# Reading the interface of a minibinder for a polyhydroxyalkanoic acid system protein

The target is a polyhydroxyalkanoic acid system protein from Methylobacterium: MPKRLTITVPHALGAAEVRRRIDLHMDWAFRRLEAEKIRVEAEDWLGNRRAFSGSGYGQTARVAIQVADDALEVEALVPWMASLFAPVIESVGRHYVGRLLSDEAA

The starting design is a minibinder of 70 residues: MSKADQYRERFKELFISGDASDEELEKLSDEFLEVLAKELGRPHFTKEERNSFFFLLKIAIGISIVFEEQ

Co-folded model of the target and the binder:
Amino acid sequence: MPKRLTITVPHALGAAEVRRRIDLHMDWAFRRLEAEKIRVEAEDWLGNRRAFSGSGYGQTARVAIQVADDALEVEALVPWMASLFAPVIESVGRHYVGRLLSDEAA
Amino acid sequence: MSKADQYRERFKELFISGDASDEELEKLSDEFLEVLAKELGRPHFTKEERNSFFFLLKIAIGISIVFEEQ
Repeated sequence: MPKRLTITVPHALGAAEVRRRIDLHMDWAFRRLEAEKIRVEAEDWLGNRRAFSGSGYGQTARVAIQVADDALEVEALVPWMASLFAPVIESVGRHYVGRLLSDEAA
Repeated sequence: MSKADQYRERFKELFISGDASDEELEKLSDEFLEVLAKELGRPHFTKEERNSFFFLLKIAIGISIVFEEQ
């Protein structure tokens, strides 16, 4: 049974700027993940929502990003083993979303 | 704090700092899975279960590298 994880991070950038940063950095992230033998497929933006899937080692994960003017929500469906690791996944995810929303990623 | 929680904290530190080598992560992962199996009353995790953990590990490493190298 897959594990559902959700994080929400506030910001003051506006939805358009966050989408721009996502698009800017996600191509690089996909190339790095493919180098680790994780195949990534991305859907187009549907409004302020974009969905991704990753697969490798016989496993699959799905991620959906919902961007608002004042917050970014990331929802992931990951293998059940993630349940044994969930606080780490949430903490690490929140850390890197924070970096995406910081001046470093502009 | 349980033994498993100690490993969870160690992983968190390694993924955020980006200081772990592949060898260190593999060894830490083997130790963690041994602790978890014991806590769950199982002799070991199956190959598919170990692959699931490895999949999660490789995703975390890949994301960490993106932010360390940009």

The site is largely helical. The target's Met81, Leu84, Phe85, Val88, Ile89 and Val92 form a hydrophobic stretch, with strands running through Gly54 and Ala61 nearby. Its Arg32, Glu36, Tyr96 and Arg99 offer charged and polar groups. The binder lays its third helix along this site, supported by the first two helices and a loop.

The structures and binding effects here all come from computation, with no measurement behind them. Each variant is built on and compared with the current lead, initially the starting design.

## Phe15→Arg + Phe32→Lys

What happens when phenylalanines in the binder's first and second helices become positively charged? The variant is a far poorer predicted binder and is dropped. Both rings rested against the target's Phe85, and Phe15 also met its Val88 and Val92. The new complex cannot be modelled reliably, so the new contacts are unknown. Burying charge against this nonpolar surface is probably costly, though neither substitution is tested alone.

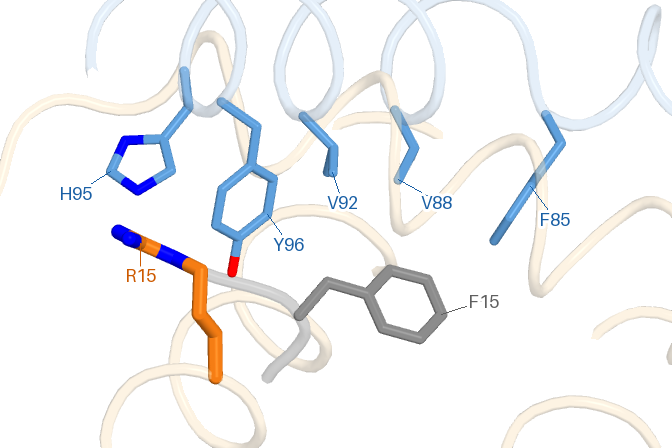
Phe15→Arg laid onto the earlier pose, with the old side chain gray, the new one orange and target residues, including Phe85, Val88 and Val92, blue. Dashes in these pictures mark polar contacts in a single prediction; the text counts only contacts that most of the models share.

## Leu33→Ala

Can the binder's Leu33, in the second helix, be trimmed to alanine? This is expected to hurt, so leucine stays. It only grazed the target's Met81, and alanine has no lasting contact. The binder's Phe45 also loses the target's Leu84, which suggests that Leu33 helps hold other interface residues in place.

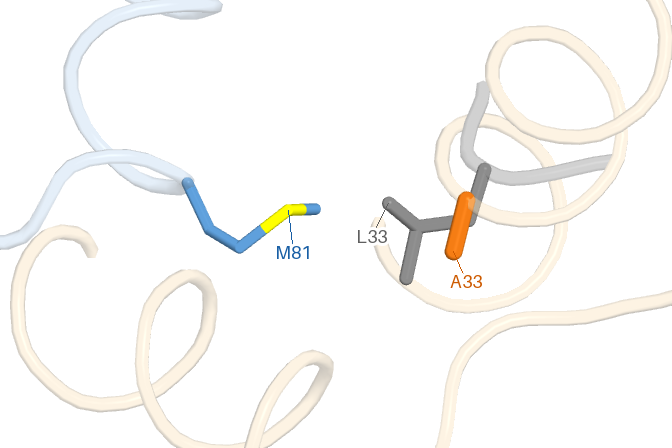
Leu33→Ala beside the target's Met81.

## Gly62→Tyr + Gln70→Glu

How does the binder fare with a ring in its third helix and an acid at its end? It ranks lower, and the starting design remains the current lead. Gly62 lay just within reach of the target's Arg32 and Leu33, while Gln70 hydrogen-bonded to its His25 and touched its Trp28. No dependable placement emerges for the variant, so crowding by tyrosine is only one possible cause.

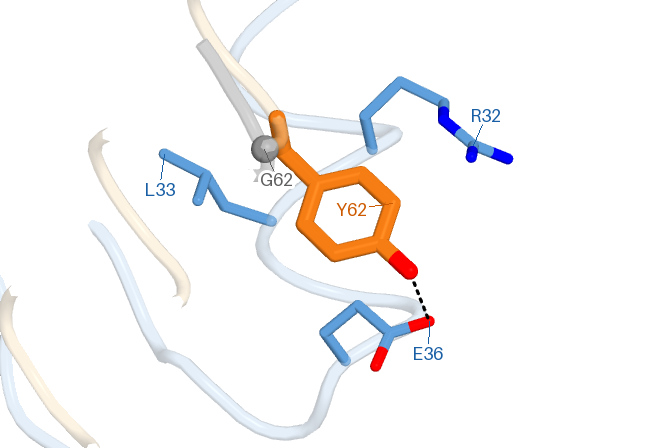
Gly62→Tyr near the target's Arg32, Leu33 and Glu36.

## Ala60→Leu

What if Ala60, in the binder's third helix, grows into leucine? The result is a far better predicted binder and becomes the current lead. Alanine made no consistent contact, whereas leucine reaches the target's Phe85 and Val92. Its branched, nonpolar side chain probably fills space left empty against the hydrophobic stretch. Elsewhere, the binder's Phe11 gains the target's Val88, and the binder's Ile61 meets the target's Glu36.

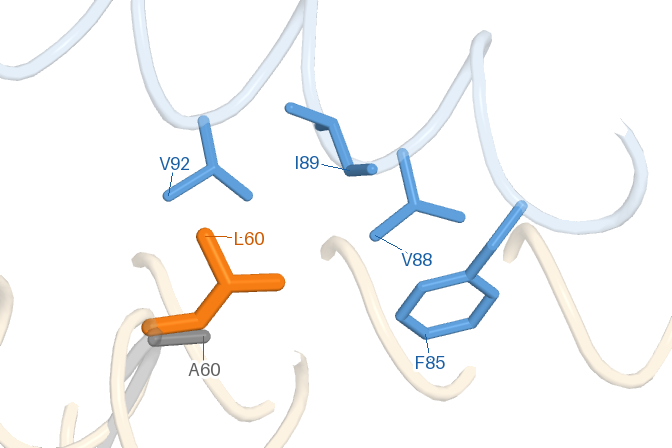
Ala60→Leu among the target's Phe85, Val88, Ile89 and Val92.

## Val66→Ala

Does shortening Val66 to alanine, late in the binder's third helix, make a difference? Predicted binding is essentially unchanged, and the current lead keeps valine. Alanine still touches the target's Ala29 and Arg32 but gives up the packing and backbone hydrogen bond with its Trp28. A new hydrogen bond from the binder's Ser64 to the target's Tyr96 may compensate.

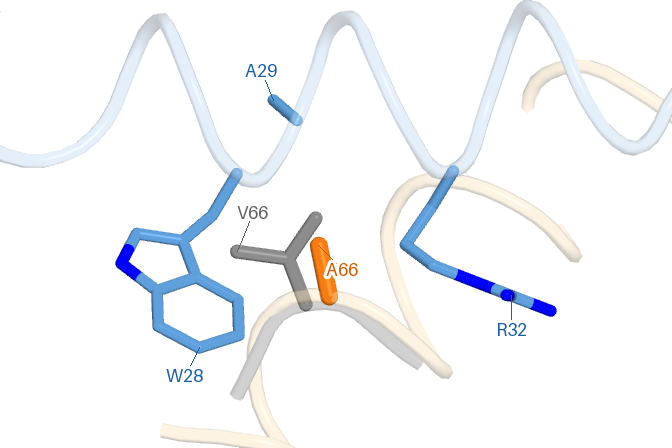
Val66→Ala facing the target's Trp28, Ala29 and Arg32.

## Ser52→Met + Gly62→Lys

What comes of placing methionine and lysine at these small positions in the third helix? The pair ranks far lower and is set aside. Met52 stays against the target's Gln59 and Met81 but loses serine's hydrogen bond to Gln59 and its contact with Pro79. Lys62 forms a salt bridge with the target's Glu36, while the binder's Phe11 parts from the target's Phe85. The added bulk may disturb how the binder sits, and a new salt bridge is no guarantee of a gain.

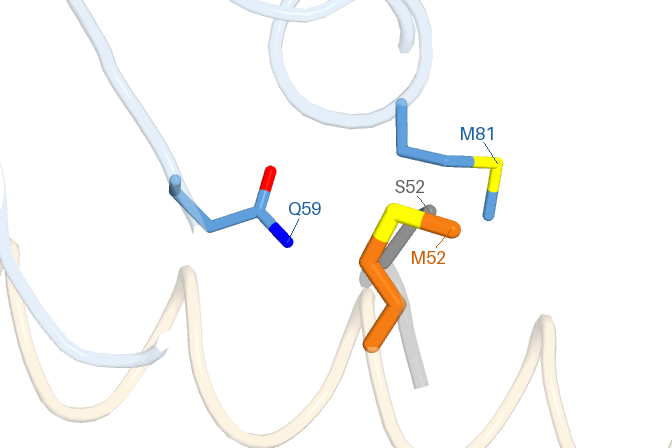
Ser52→Met by the target's Gln59 and Met81, with the old binder laid onto the new pose.

## Glu49→His

How does histidine do in place of Glu49, early in the binder's third helix? It is expected to hurt a great deal, so glutamate stays. Glutamate lay against the target's Trp80 and Met81, and histidine keeps only Met81. The binder's Phe11, Phe45 and Ser52 also lose the target's Val88, Leu84 and Pro79, respectively. The ring may fit less well than the flexible glutamate and loosen the surrounding packing.

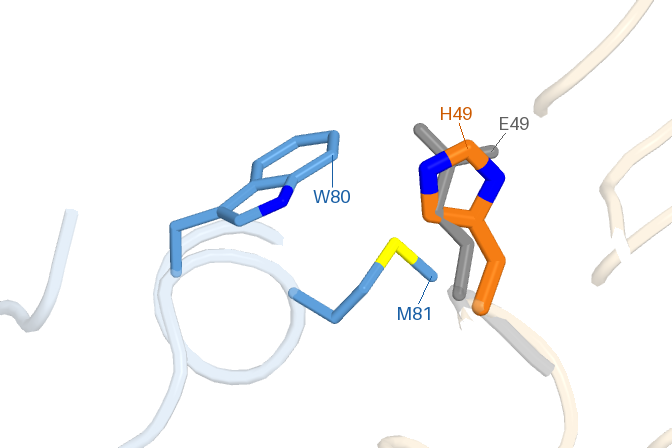
Glu49→His next to the target's Trp80 and Met81.

## Phe15→Leu

What does leucine do at position 15 of the binder's first helix? It gives a better predicted binder, which takes over as the current lead. Leucine keeps the contact with the target's Val92 and the backbone hydrogen bond to its Tyr96, but no longer reaches its Phe85 or Val88. Meanwhile, the binder's Leu60 gains the target's Ile89. A smaller side chain that is still nonpolar may leave Leu60 room to settle.

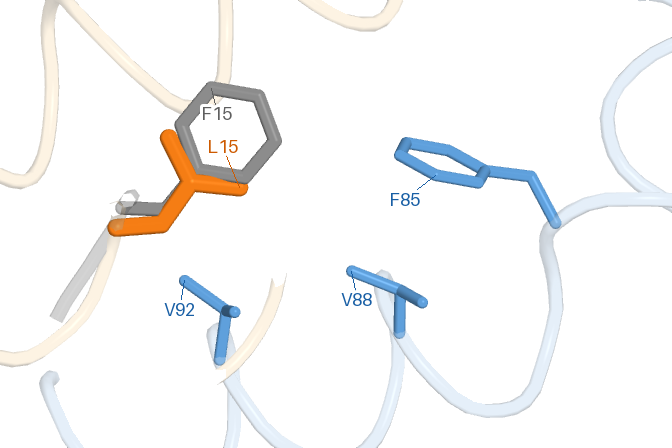
Phe15→Leu with the target's Phe85, Val88 and Val92.

## Arg8→Ile + Leu60→Phe

Suppose the binder's Arg8 turns nonpolar and its Leu60 aromatic: what follows? The variant ranks far lower, and neither substitution is kept. In the first helix, Ile8 still touches the target's Val88 but cannot make arginine's hydrogen bond to the target's Leu84 backbone. Phe60 trades the target's Phe85 for its Gly93, and the binder's Phe11 also loses Phe85. Either the missing bond or the altered packing could be responsible.

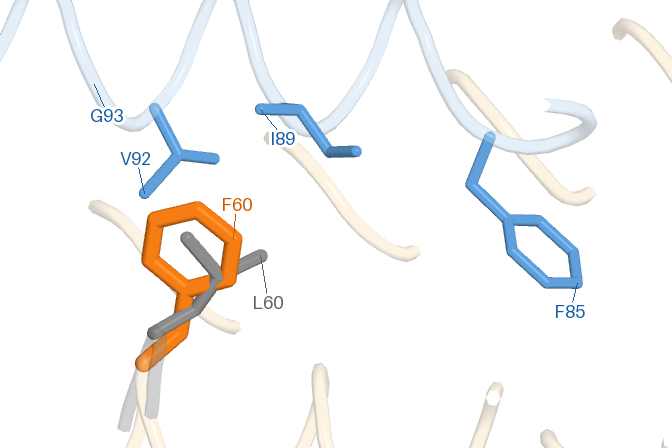
Leu60→Phe amid the target's Phe85, Ile89, Val92 and Gly93.

## Arg8→Tyr + Ile59→Val

And tyrosine at binder position 8, with valine at 59? Together they make a far poorer predicted binder, leaving the current lead in place. The binder shifts on the target, and Tyr8 lies against the target's Val92 and Tyr96, without the bond to its Leu84. Isoleucine at 59 nestled against the target's Leu33 and Ile38, while valine merely brushes the former. Both original residues may help fix the binder's position.

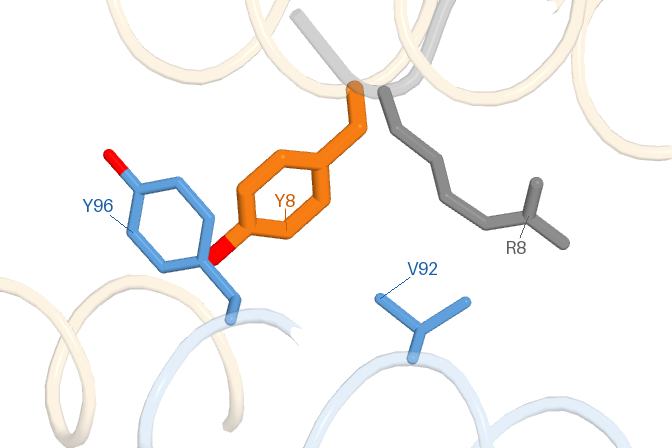
Arg8→Tyr near the target's Val92 and Tyr96, with the old binder overlaid on the new pose.

## Phe55→Asn

Can asparagine stand in for Phe55 in the binder's third helix? The substitution is expected to hurt badly and is not adopted. The ring covered the target's Ile38, Gly54 through Tyr57, Gln59 through Ala61, and Pro79. Of these, asparagine reaches only Tyr57. A short polar side chain probably leaves this broad surface over the strands unfilled.

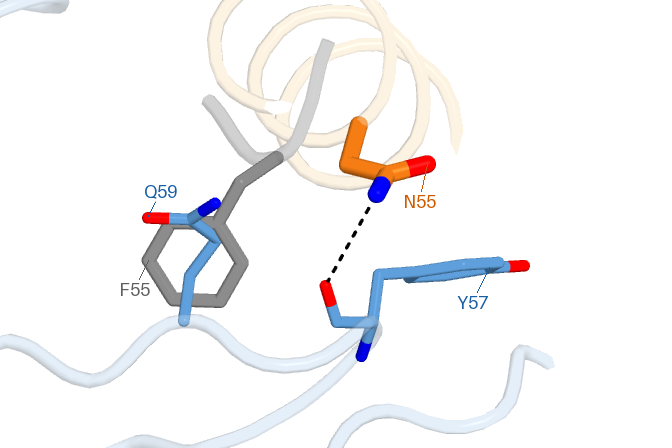
Phe55→Asn by the target's Tyr57 and Gln59, with the old binder placed on the new pose.

## Ser52→Ala + Glu68→Asn

What about alanine and asparagine toward opposite ends of the third helix? This variant ranks higher, and both substitutions carry forward. Ala52 gives up the hydrogen bond to the target's Gln59 but fits against that residue, Pro79 and Met81. Asn68 replaces a salt bridge to the target's Arg99 with hydrogen bonds to its Tyr96 and Arg99, and the binder's Ser64 also bonds to Tyr96. An amide can both donate and accept hydrogen bonds, which may suit this corner, but the gain belongs to the pair.

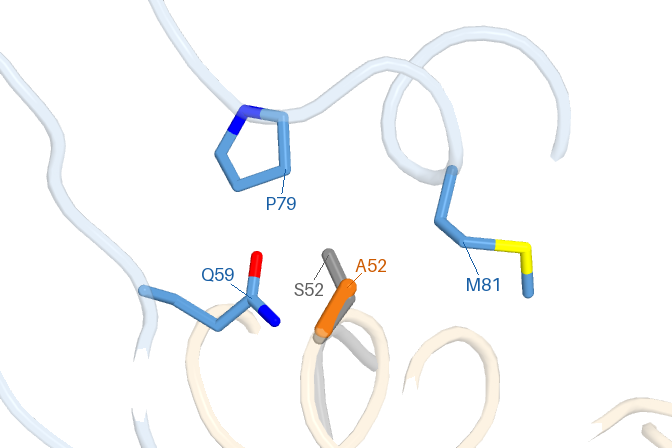
Ser52→Ala against the target's Gln59, Pro79 and Met81.

## Ala52→Phe

How does the binder's position 52 respond to phenylalanine? The variant ranks about level with the current lead, which keeps alanine. The ring retains the target's Gln59 and Pro79 and exchanges its Met81 for Ala82. However, the binder's Phe55 loses the target's Ile38 and Tyr57. There seems to be room for bulk here, with any benefit perhaps offset by disturbing the neighbouring ring.

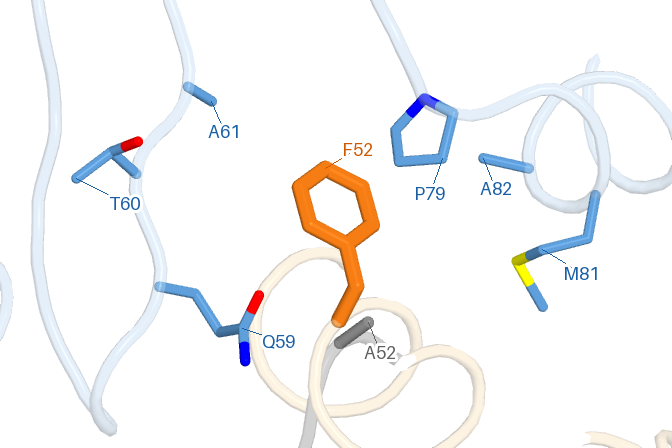
Ala52→Phe with target residues including Gln59, Pro79, Met81 and Ala82.

## Lys58→Ser + Val66→Ala

What results from shortening both Lys58 and Val66 in the binder's third helix? The pair is expected to help and joins the current lead. Ser58 gives up the salt bridge with the target's Glu36, instead touching its Ile38 and hydrogen-bonding to its Tyr57. Ala66 makes a backbone hydrogen bond to the target's Trp28, and the binder's Leu57 gains the target's Phe85. Val66→Ala alone was neutral in an earlier design, so serine is the likelier contributor, perhaps by letting the helix sit closer.

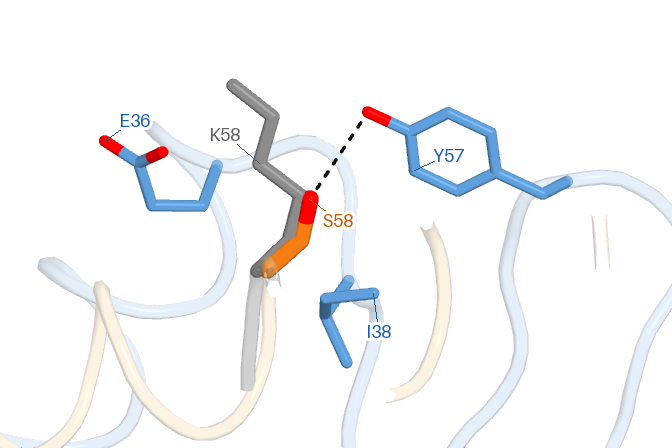
Lys58→Ser beside the target's Glu36, Ile38 and Tyr57.

## Leu60→Tyr + Ile61→Asn

How do hydrogen-bonding side chains fare at these adjacent binder positions? They give a poorer predicted binder and are left behind. Tyr60 bonds to the backbone of the target's Ile89, and Asn61 to the target's Glu36. Yet binder positions 57 and 60 both lose the target's Phe85. The new bonds may not repay the lost packing and the cost of taking polar groups out of water.

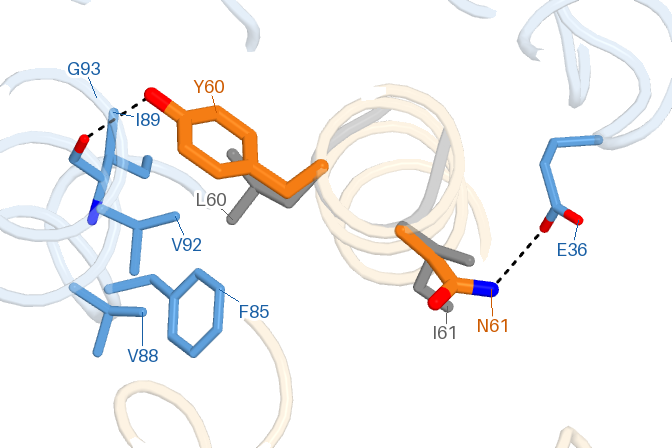
Leu60→Tyr + Ile61→Asn with target residues including Glu36, Phe85, Ile89 and Val92.

## Ile61→Phe + Gln70→Asn

Does a ring at binder position 61 matter, alongside a shorter amide at the chain's end? The ranking hardly moves, and the current lead stands. Phenylalanine leans on the target's Glu36 just as isoleucine did. Gln70 only skimmed the target's His25 and Trp28, and asparagine has no stable partner, so little seems to be gained or lost.

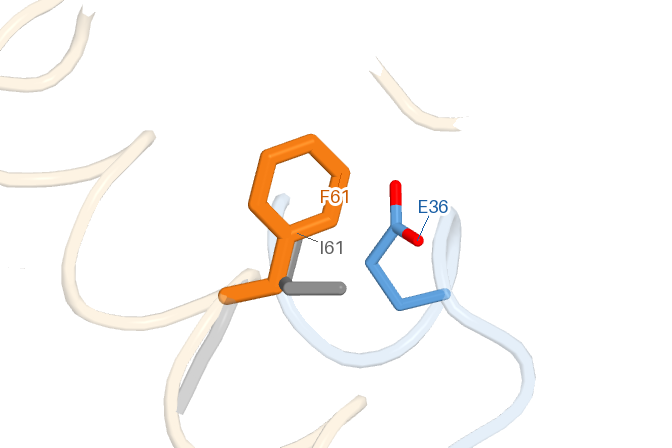
Ile61→Phe alongside the target's Glu36.

## Phe45→Met

What if methionine replaces Phe45 in the loop before the binder's third helix? Predicted binding stays much the same, and phenylalanine is retained. Methionine holds on to the target's Met81 but not its Leu84. A flexible nonpolar chain appears able to do most of the ring's work here.

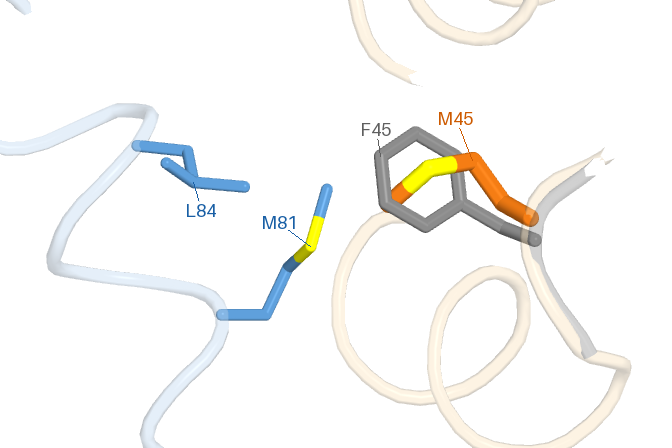
Phe45→Met near the target's Met81 and Leu84.

## The final design and what the target favors

The best design overall carries Phe15→Leu + Ser52→Ala + Lys58→Ser + Ala60→Leu + Val66→Ala + Glu68→Asn. It is a far better predicted binder than the start, with a confidently modelled interface.

Its sequence is: MSKADQYRERFKELLISGDASDEELEKLSDEFLEVLAKELGRPHFTKEERNAFFFLLSILIGISIAFNEQ

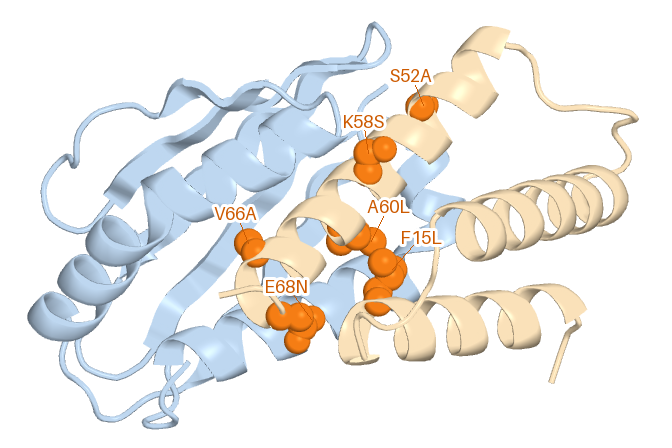
The final complex, with the target pale blue, the binder pale orange and the side chains that differ from the start as orange spheres.

The predictions favor close nonpolar packing along the target's stretch from Met81 to Val92. Leucine at binder position 60 is the clearest single gain, supported by leucine at 15, with phenylalanines at 11, 32 and 53 against the target's Phe85. They also favor the binder's Phe55 over the strands, its Glu49 beside the target's Trp80 and Met81, and probably its Arg8 bonded to the target's backbone.

Around that core, paired substitutions favor alanine at binder position 52 with asparagine at 68, and serine at 58 with alanine at 66. Positions 45, 52, 61 and 66 each tolerate another nonpolar side chain.

The predictions discourage asparagine at binder position 55, histidine at 49 and trimming the binder's Leu33. With less certainty, because these came in pairs, they also discourage charge at 15 and 32, aromatic rings at 60, a shorter side chain at 59 and bulk in place of Gly62. Overall, they favor keeping the target's Phe85 well covered over adding salt bridges or hydrogen bonds at the expense of that packing.